# Building an interface on a BON domain

The target is a BON domain-containing protein from the Terrabacteria group of bacteria. Its site for the binder combines a helix, a neighbouring strand and parts of the loops around them.

Target sequence: MRKLRLLELSSSPLAREVELLRRLQAATASGTERLRLTIAGRDLFLDGFVDSLDQKFQVEKACRELAPESYLVNRLRVATAEERQVS

The starting design was a minibinder of 72 residues that folds into three helices.

Starting design: SLLSEAQVLSILREKVSRIFAARSPKEKRAAARDFLRAFRAIVAKQPEYRKMYRETTAVFGQLPELREVIAE

Backbone model:
Amino acid sequence: MRKLRLLELSSSPLAREVELLRRLQAATASGTERLRLTIAGRDLFLDGFVDSLDQKFQVEKACRELAPESYLVNRLRVATAEERQVS
Amino acid sequence: SLLSEAQVLSILREKVSRIFAARSPKEKRAAARDFLRAFRAIVAKQPEYRKMYRETTAVFGQLPELREVIAE
């Protein structure tokens, strides 16, 4: 048995979502505050805001590395100045 | 009444979103306490979710700012 991914050993979608959020927060210095992950079967939905197109790309890349068997649906938006001011 | 897994996940996902959206460590800890309170209440009534609770809190325990909240 080759190295198993931690997310596959958990089996719980919620634990996998939290682990992904934790790793994304660690891998992307900032901009994950408004990020939402949802795992439904093989689908992984990314929703929320990032600060730049580069950050959107970096979050997507991180998700593909952490959950390579998921069908990623990237719905992240690059926040406008007004959206960054929203509480 | 008893909650389905879909209902449990819906409730808990919203609370997880609030933890990661929190703007300060104080706000993040408050959101985490609310999450844990809700999850513990679910597990108390429906023990079948205890494994999900242990797995999820183990992940939260790896976040330094939430470690103390988990230990409460």

In the starting model, the centre of the contact was greasy. The binder's Leu12, Phe39, Met52 and Thr56 gathered around the target's Leu14, while its Val16, Phe20, Val59 and Phe60 lay against the target's Val18. Charged and polar residues worked around this core: the binder's Arg13 paired with the target's Glu17, its Glu14 with the target's Arg36, and its Gln62 met the target's Arg22.

Everything here is computed, the structures and the outcomes alike: a prediction model's reading of the interface, not a bench experiment, sorted the mutants. Each mutant was compared with the parent, meaning the best design up to that point.

## Helix 3 above the target helix

The first mutant carried Phe60Gln, on helix 3. It was predicted to be neutral, and the parent was kept. Phe60 had rested against the target's Val18, and Gln60 did the same. The carbon portion of glutamine's side chain probably covered enough of the valine to stand in for the ring.

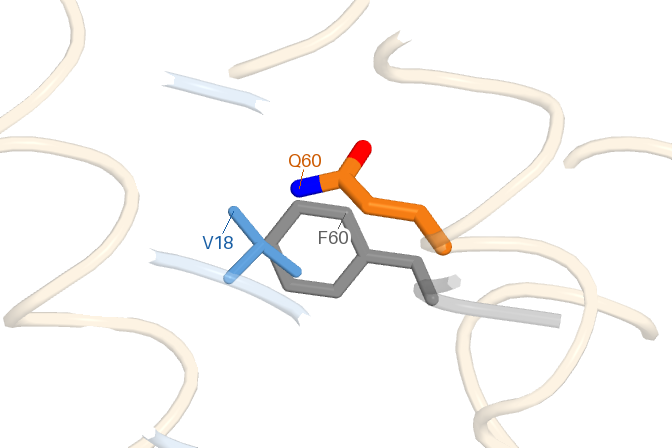
Close-up of Phe60Gln with the target's Val18; the old side chain is gray, the new one orange and the target's residue blue. The close-ups each come from a single predicted structure, whose polar contacts are dashed; the description keeps to bonds found in a majority of the models.

Next came Glu55Ala, also on helix 3. The edit was predicted to be beneficial, and this mutant became the parent. Glu55 had only loose contact with the target's Ser10, Ser11, Ser12 and Ala15; Ala55 kept just a light touch on Ala15. Elsewhere, the binder's Phe20 gained packing on the target's Arg22, while Gln62 lost its own packing there and a backbone bond between Ala21 and the target's Glu33 disappeared. One plausible reason for the gain is that a charge with no partner had been removed from beside small, uncharged residues.

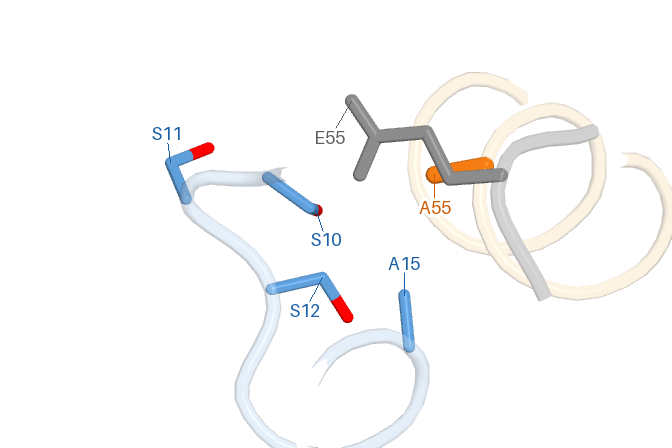
Close-up of Glu55Ala with the target's Ser10, Ser11, Ser12 and Ala15.

## The outer and inner faces of helix 1

Gln7Glu, near the start of helix 1, was tried on the new parent. It was predicted to be neutral and was not carried forward. Neither Gln7 nor Glu7 made a lasting contact with the target, so the added negative charge probably had little nearby to act on.

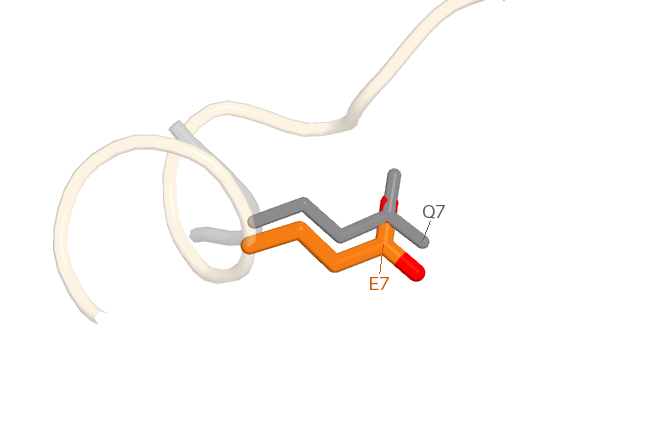
Close-up of Gln7Glu, where no target residue is close enough to be drawn.

Arg13Gln, further along the same helix, followed. It was predicted to be strongly deleterious, and the parent stayed. Arg13 had formed a salt bridge with the target's Glu17 and a hydrogen bond to the backbone of the target's Ile39. The model could not place the glutamine mutant with confidence, so its new contacts cannot be read. Glutamine is polar but uncharged, and the loss of the positive charge facing Glu17 is a likely part of the problem.

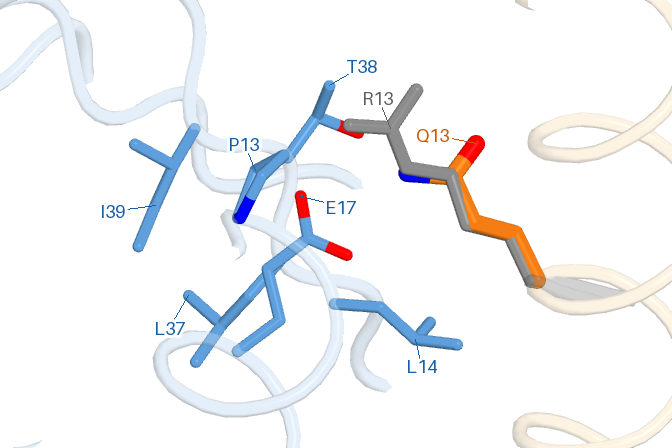
Close-up of Arg13Gln, with the variant laid onto the earlier design's pose, and the target's Pro13, Leu14, Glu17, Leu37, Thr38 and Ile39.

## The end of helix 3, beside the target's Arg22

Leu63Asp changed a residue in the loop just after helix 3. The prediction was neutral, and the parent did not change. Leu63 had packed on the target's Arg22, whereas Asp63 held no steady contact with the target. The binder's Thr56 also lost its packing on the target's Leu14 and Ala15. Aspartate has the right charge for an arginine, but its short side chain may not have reached far enough to use it.

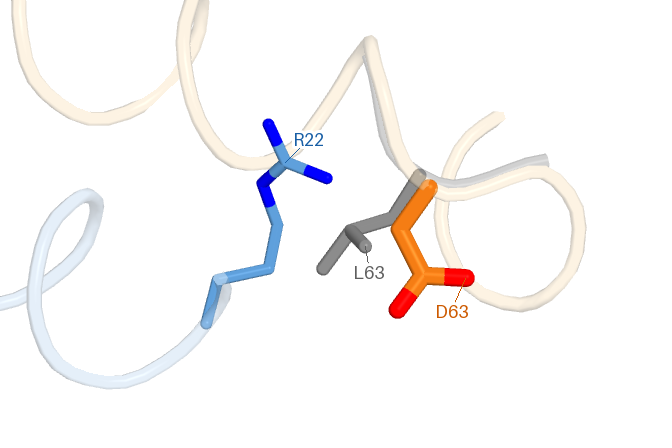
Close-up of Leu63Asp with the target's Arg22.

Leu63Glu was then made at the same position. This time the modelled interaction got stronger, and the mutant became the new parent. Glu63 replaced leucine's packing with a salt bridge to the target's Arg22. Nearby, Gln62 gained a hydrogen bond to the target's Glu19 and packed on Arg22. Set beside the aspartate result, this suggests that both negative charge and length matter here.

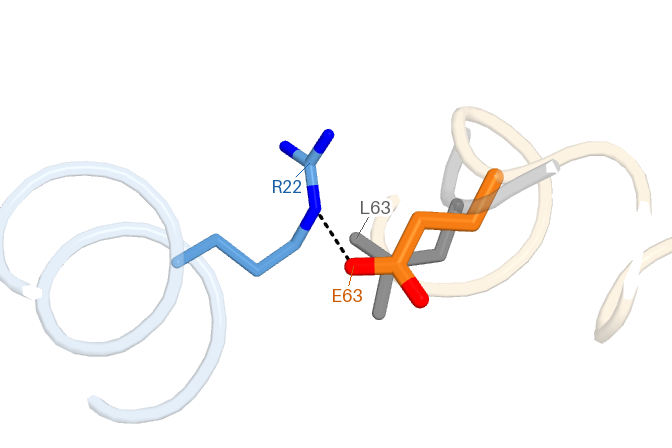
Close-up of Leu63Glu with the target's Arg22.

## The greasy contacts of helices 1 and 3

Leu9Gly, early in helix 1, was predicted to be deleterious, and the parent was retained. Leu9 had packed on the target's Pro13; Gly9 made no steady contact. The binder's Arg13 also lost its hydrogen bond to the backbone of Ile39. Glycine has no side chain with which to cover the proline, which probably accounts for some of the drop.

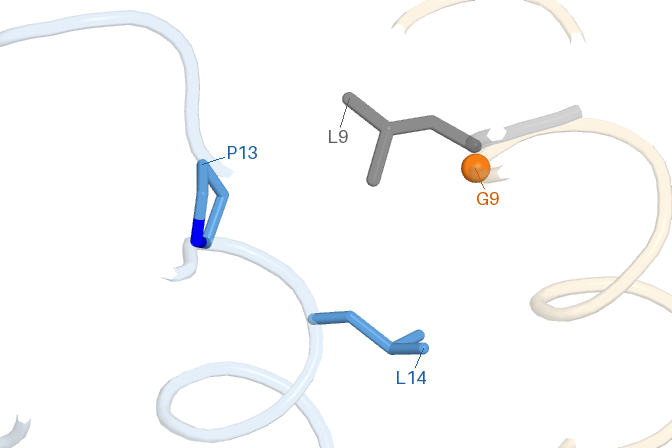
Close-up of Leu9Gly with the target's Pro13 and Leu14.

Val59Trp, on helix 3, was predicted to be strongly deleterious and was set aside. Val59 had packed on the target's Leu9, Val18 and Glu19. Trp59 held all three, reached Ala15 and added a hydrogen bond to Glu19. Two neighbours gained as well: Ala55 packed on the target's Ser11, and Thr56 bonded to Ser12. Yet the binder's Glu14 lost its salt bridge with Arg36, Val16 its packing on Val18, and Phe39 its packing on Leu14. The likeliest reading is that tryptophan was too bulky for this spot and disturbed contacts around it.

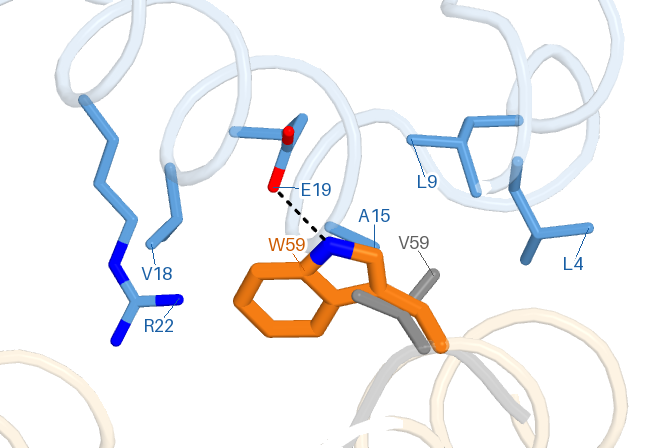
Close-up of Val59Trp, with the old binder laid onto the new pose, and the target's Leu4, Leu9, Ala15, Val18, Glu19 and Arg22.

## The end of helix 1 and the loop after it

Phe20Tyr, near the end of helix 1, was predicted to weaken the interaction greatly, so the parent held. Phe20 had packed on the target's Val18, Leu21 and Arg22. Tyr20 kept the first two but exchanged Arg22 for Gln25. Further away, Thr56 no longer packed on the target's Leu14, Val59 lost the target's Leu9, and Gln62 lost its bond to Glu19, although Glu63 now packed on Arg22. The rings are alike, so the added polar hydroxyl is the natural suspect.

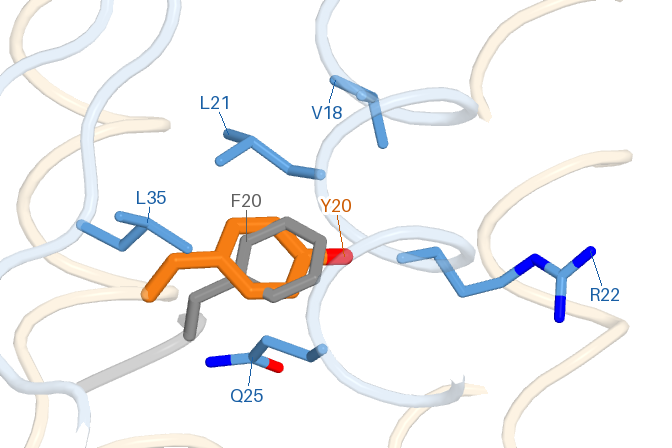
Close-up of Phe20Tyr with the target's Val18, Leu21, Arg22, Gln25 and Leu35.

Arg23Tyr altered the loop that follows helix 1. It was predicted to be strongly deleterious, and the parent remained in place. Arg23 had made only a glancing contact with the target's Ser87, and Tyr23 had no steady contact at all. The binder's whole pose shifted too. So small a lost contact does not explain so large a drop, and the model does not show why the pose moved.

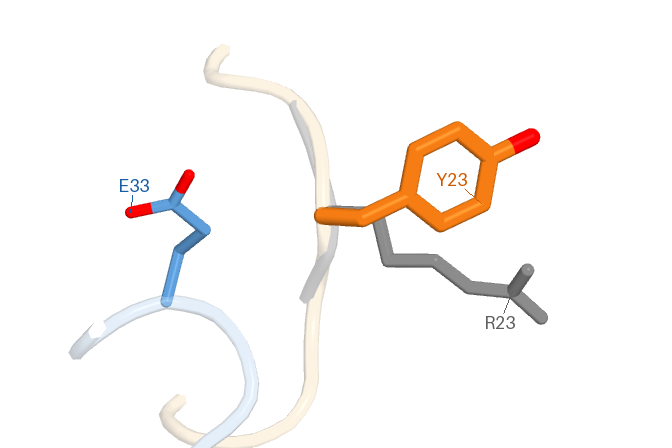
Close-up of Arg23Tyr, with the old binder laid onto the new pose, and the target's Glu33.

Phe20Arg returned to position 20 and was also predicted to be strongly deleterious; the parent was unchanged. Phe20's packing on Val18, Leu21 and Arg22 was the starting point once more, but no trustworthy placement came out for the arginine mutant. A positive charge is poorly suited to a spot lined by two greasy residues and another arginine, which may be why.

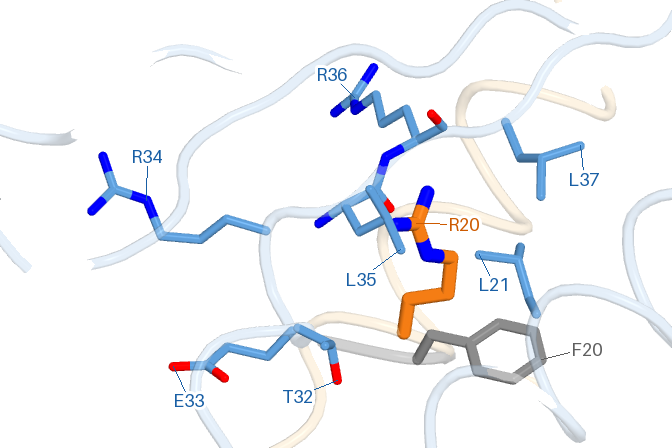
Close-up of Phe20Arg, with the variant laid onto the earlier design's pose, and the target's Leu21, Thr32, Glu33, Arg34, Leu35, Arg36 and Leu37.

Ala21Arg, one residue further on, was predicted to be neutral and was not adopted. Ala21 had lain loosely near the target's Glu33. Arg21 ended up close to the target's Arg36, a positive charge near another. That unfavourable pairing may have cancelled whatever the longer side chain offered.

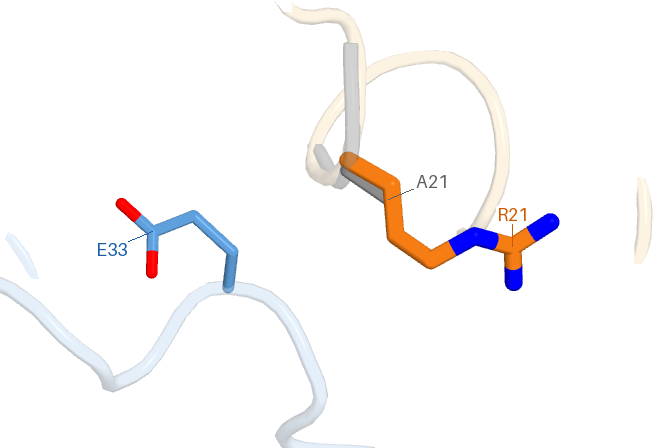
Close-up of Ala21Arg with the target's Glu33.

## The polar rim

Gln62Tyr, on the last turn of helix 3, was predicted to be deleterious, and the parent was kept. Gln62 had bonded to the target's Glu19 and packed on Arg22. Tyr62 still packed on Arg22, added Met1, and formed a hydrogen bond to the backbone of Arg2. However, the bond to Glu19 was gone, and the neighbouring Glu63 now packed on Arg22 without its salt bridge. The bulky ring may have interfered with that charge pair.

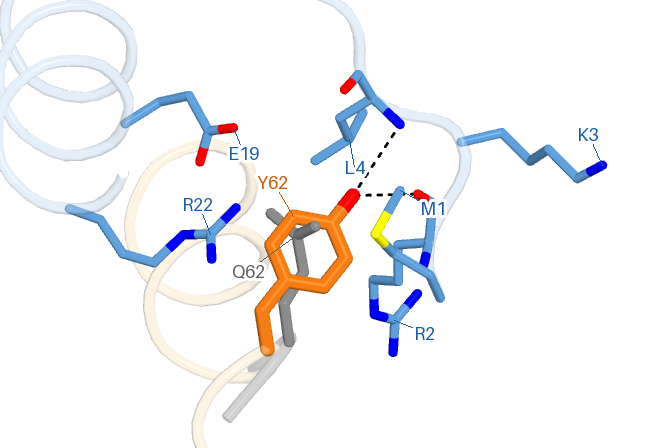
Close-up of Gln62Tyr with the target's Met1, Arg2, Lys3, Leu4, Glu19 and Arg22.

Glu14Ala, on helix 1, was predicted to be neutral, so the parent stood. Glu14 had formed a salt bridge with the target's Arg36, and Ala14 made no steady contact. Opposite charges attract, but this pair seems to have contributed little in the model.

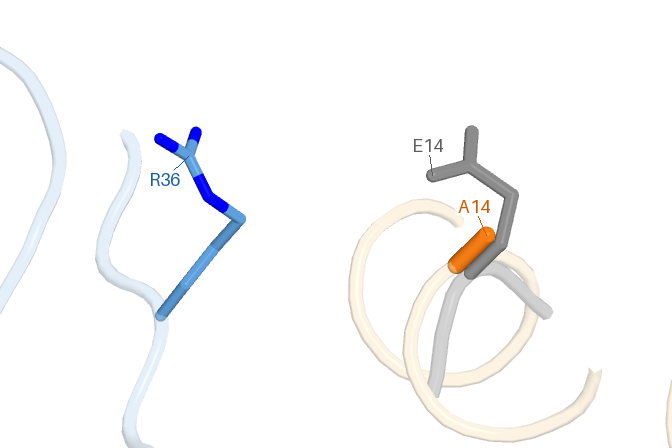
Close-up of Glu14Ala with the target's Arg36.

Arg13His took up position 13 again. The modelled interaction became much weaker, and the edit was dropped. His13 still packed on the target's Glu17 and bonded to it, but the salt bridge and the bond to the backbone of Ile39 were lost. So were Val59's packing on the target's Leu9 and Gln62's bond to Glu19. Histidine is shorter than arginine and usually mostly uncharged at neutral pH, so it was probably a poor substitute.

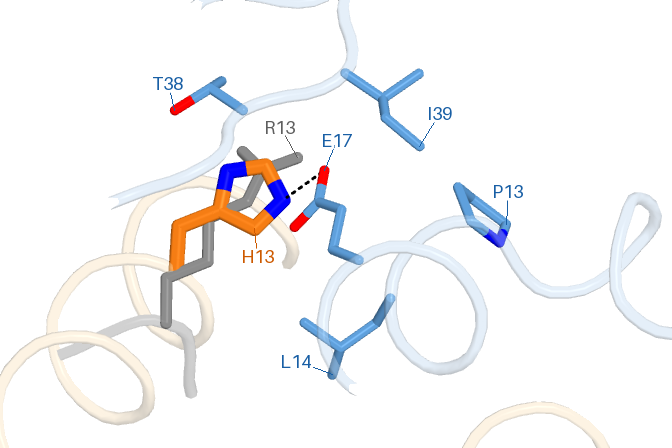
Close-up of Arg13His with the target's Pro13, Leu14, Glu17, Thr38 and Ile39.

Gln62Asp was predicted to be strongly deleterious, and the parent was left as it was. Asp62 gained a salt bridge with the target's Arg22 and still packed on it, but it now sat near the target's Glu19, like charge facing like. Glu63 lost its own salt bridge with Arg22, and Val59 lost the target's Leu9, while Arg13 gained packing on Glu17. Repulsion from Glu19 is a reasonable explanation for at least part of the loss.

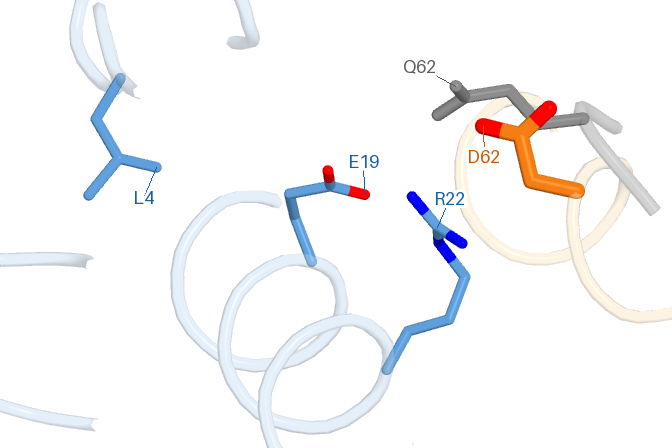
Close-up of Gln62Asp with the target's Leu4, Glu19 and Arg22.

## The middle of helix 1, facing the strand

Ser17Tyr, on helix 1, was predicted to be beneficial, and the mutant became the parent. Ser17 had bonded to the target's Arg36 and packed on it. Tyr17 kept the packing, added Leu21, and formed a hydrogen bond to the backbone of Leu37. The binder's Thr56 also gained a bond to the backbone of Ala15. Tyrosine's larger aromatic surface, with a polar group still available, probably suited this mixed patch better than serine.

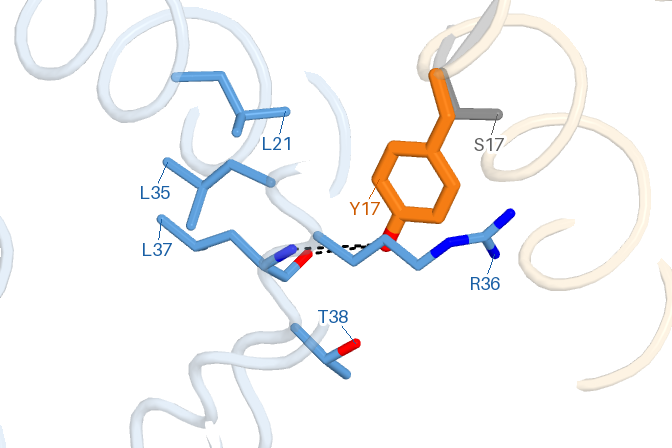
Close-up of Ser17Tyr with the target's Leu21, Leu35, Arg36, Leu37 and Thr38.

Phe20Tyr was then repeated, now beside Tyr17. It was again predicted to be strongly deleterious, and the parent was retained. Phe20 had packed on Val18, Leu21 and Arg22, with its backbone bonded to Gln25. Tyr20 had only loose contact with those four residues and Glu33, and Thr56 lost its bond to the backbone of Ala15. As before, the extra hydroxyl probably fitted this largely greasy contact poorly.

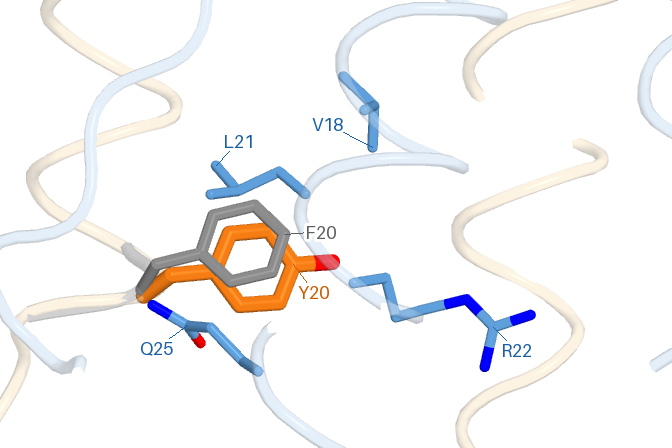
Close-up of Phe20Tyr with the target's Val18, Leu21, Arg22 and Gln25.

## The finished interface

The best design combined Glu55Ala, Leu63Glu and Ser17Tyr. Its modelled interaction was far stronger than that of the starting design, and its predicted interface was confident.

Final design: SLLSEAQVLSILREKVYRIFAARSPKEKRAAARDFLRAFRAIVAKQPEYRKMYRATTAVFGQEPELREVIAE

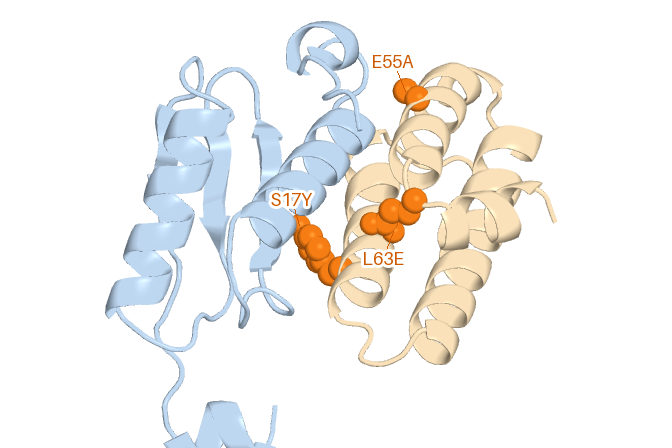
The whole final complex, with the target in pale blue, the binder in pale orange and the side chains that differ from the start as orange spheres.

## What this target wants from a binder

The predictions favored a greasy centre with carefully matched charges around it. Phenylalanine at position 20 had the clearest support: it covers the target's Val18, Leu21 and Arg22, and neither tyrosine, tried twice, nor arginine could replace it. Leucine at position 9 was better than glycine, and valine at 59 better than tryptophan, so filling the surface helped only when the side chain fitted. Leu12, Phe35, Phe39 and Met52 surrounded the target's Leu14 in the final model, but they were never edited, so their importance is inferred from contacts alone.

Among the polar positions, 13 called for arginine opposite the target's Glu17; glutamine and histidine both fell far short. Position 62 favored neutral glutamine, which can bond to Glu19 without bringing a second negative charge near it. Position 63 favored glutamate, long enough to pair with Arg22. At 17, tyrosine served both the greasy and the polar parts of its surroundings.

Other positions were more forgiving. Edits at 7, 14, 21 and 60 made little predicted difference, though each was tried only once and before Tyr17 was in place. Alanine was favored over glutamate at 55, for reasons the contacts only partly reveal. Arg23 is best left alone, even though its contacts do not explain why.

The predictions therefore advise against adding polarity at position 20, removing the positive charge at 13, placing negative charge beside Glu19, or forcing a large ring in at 59 or 62. They also show that a new contact is not a gain in itself: several mutants made new contacts while losing others, and were still predicted to be worse.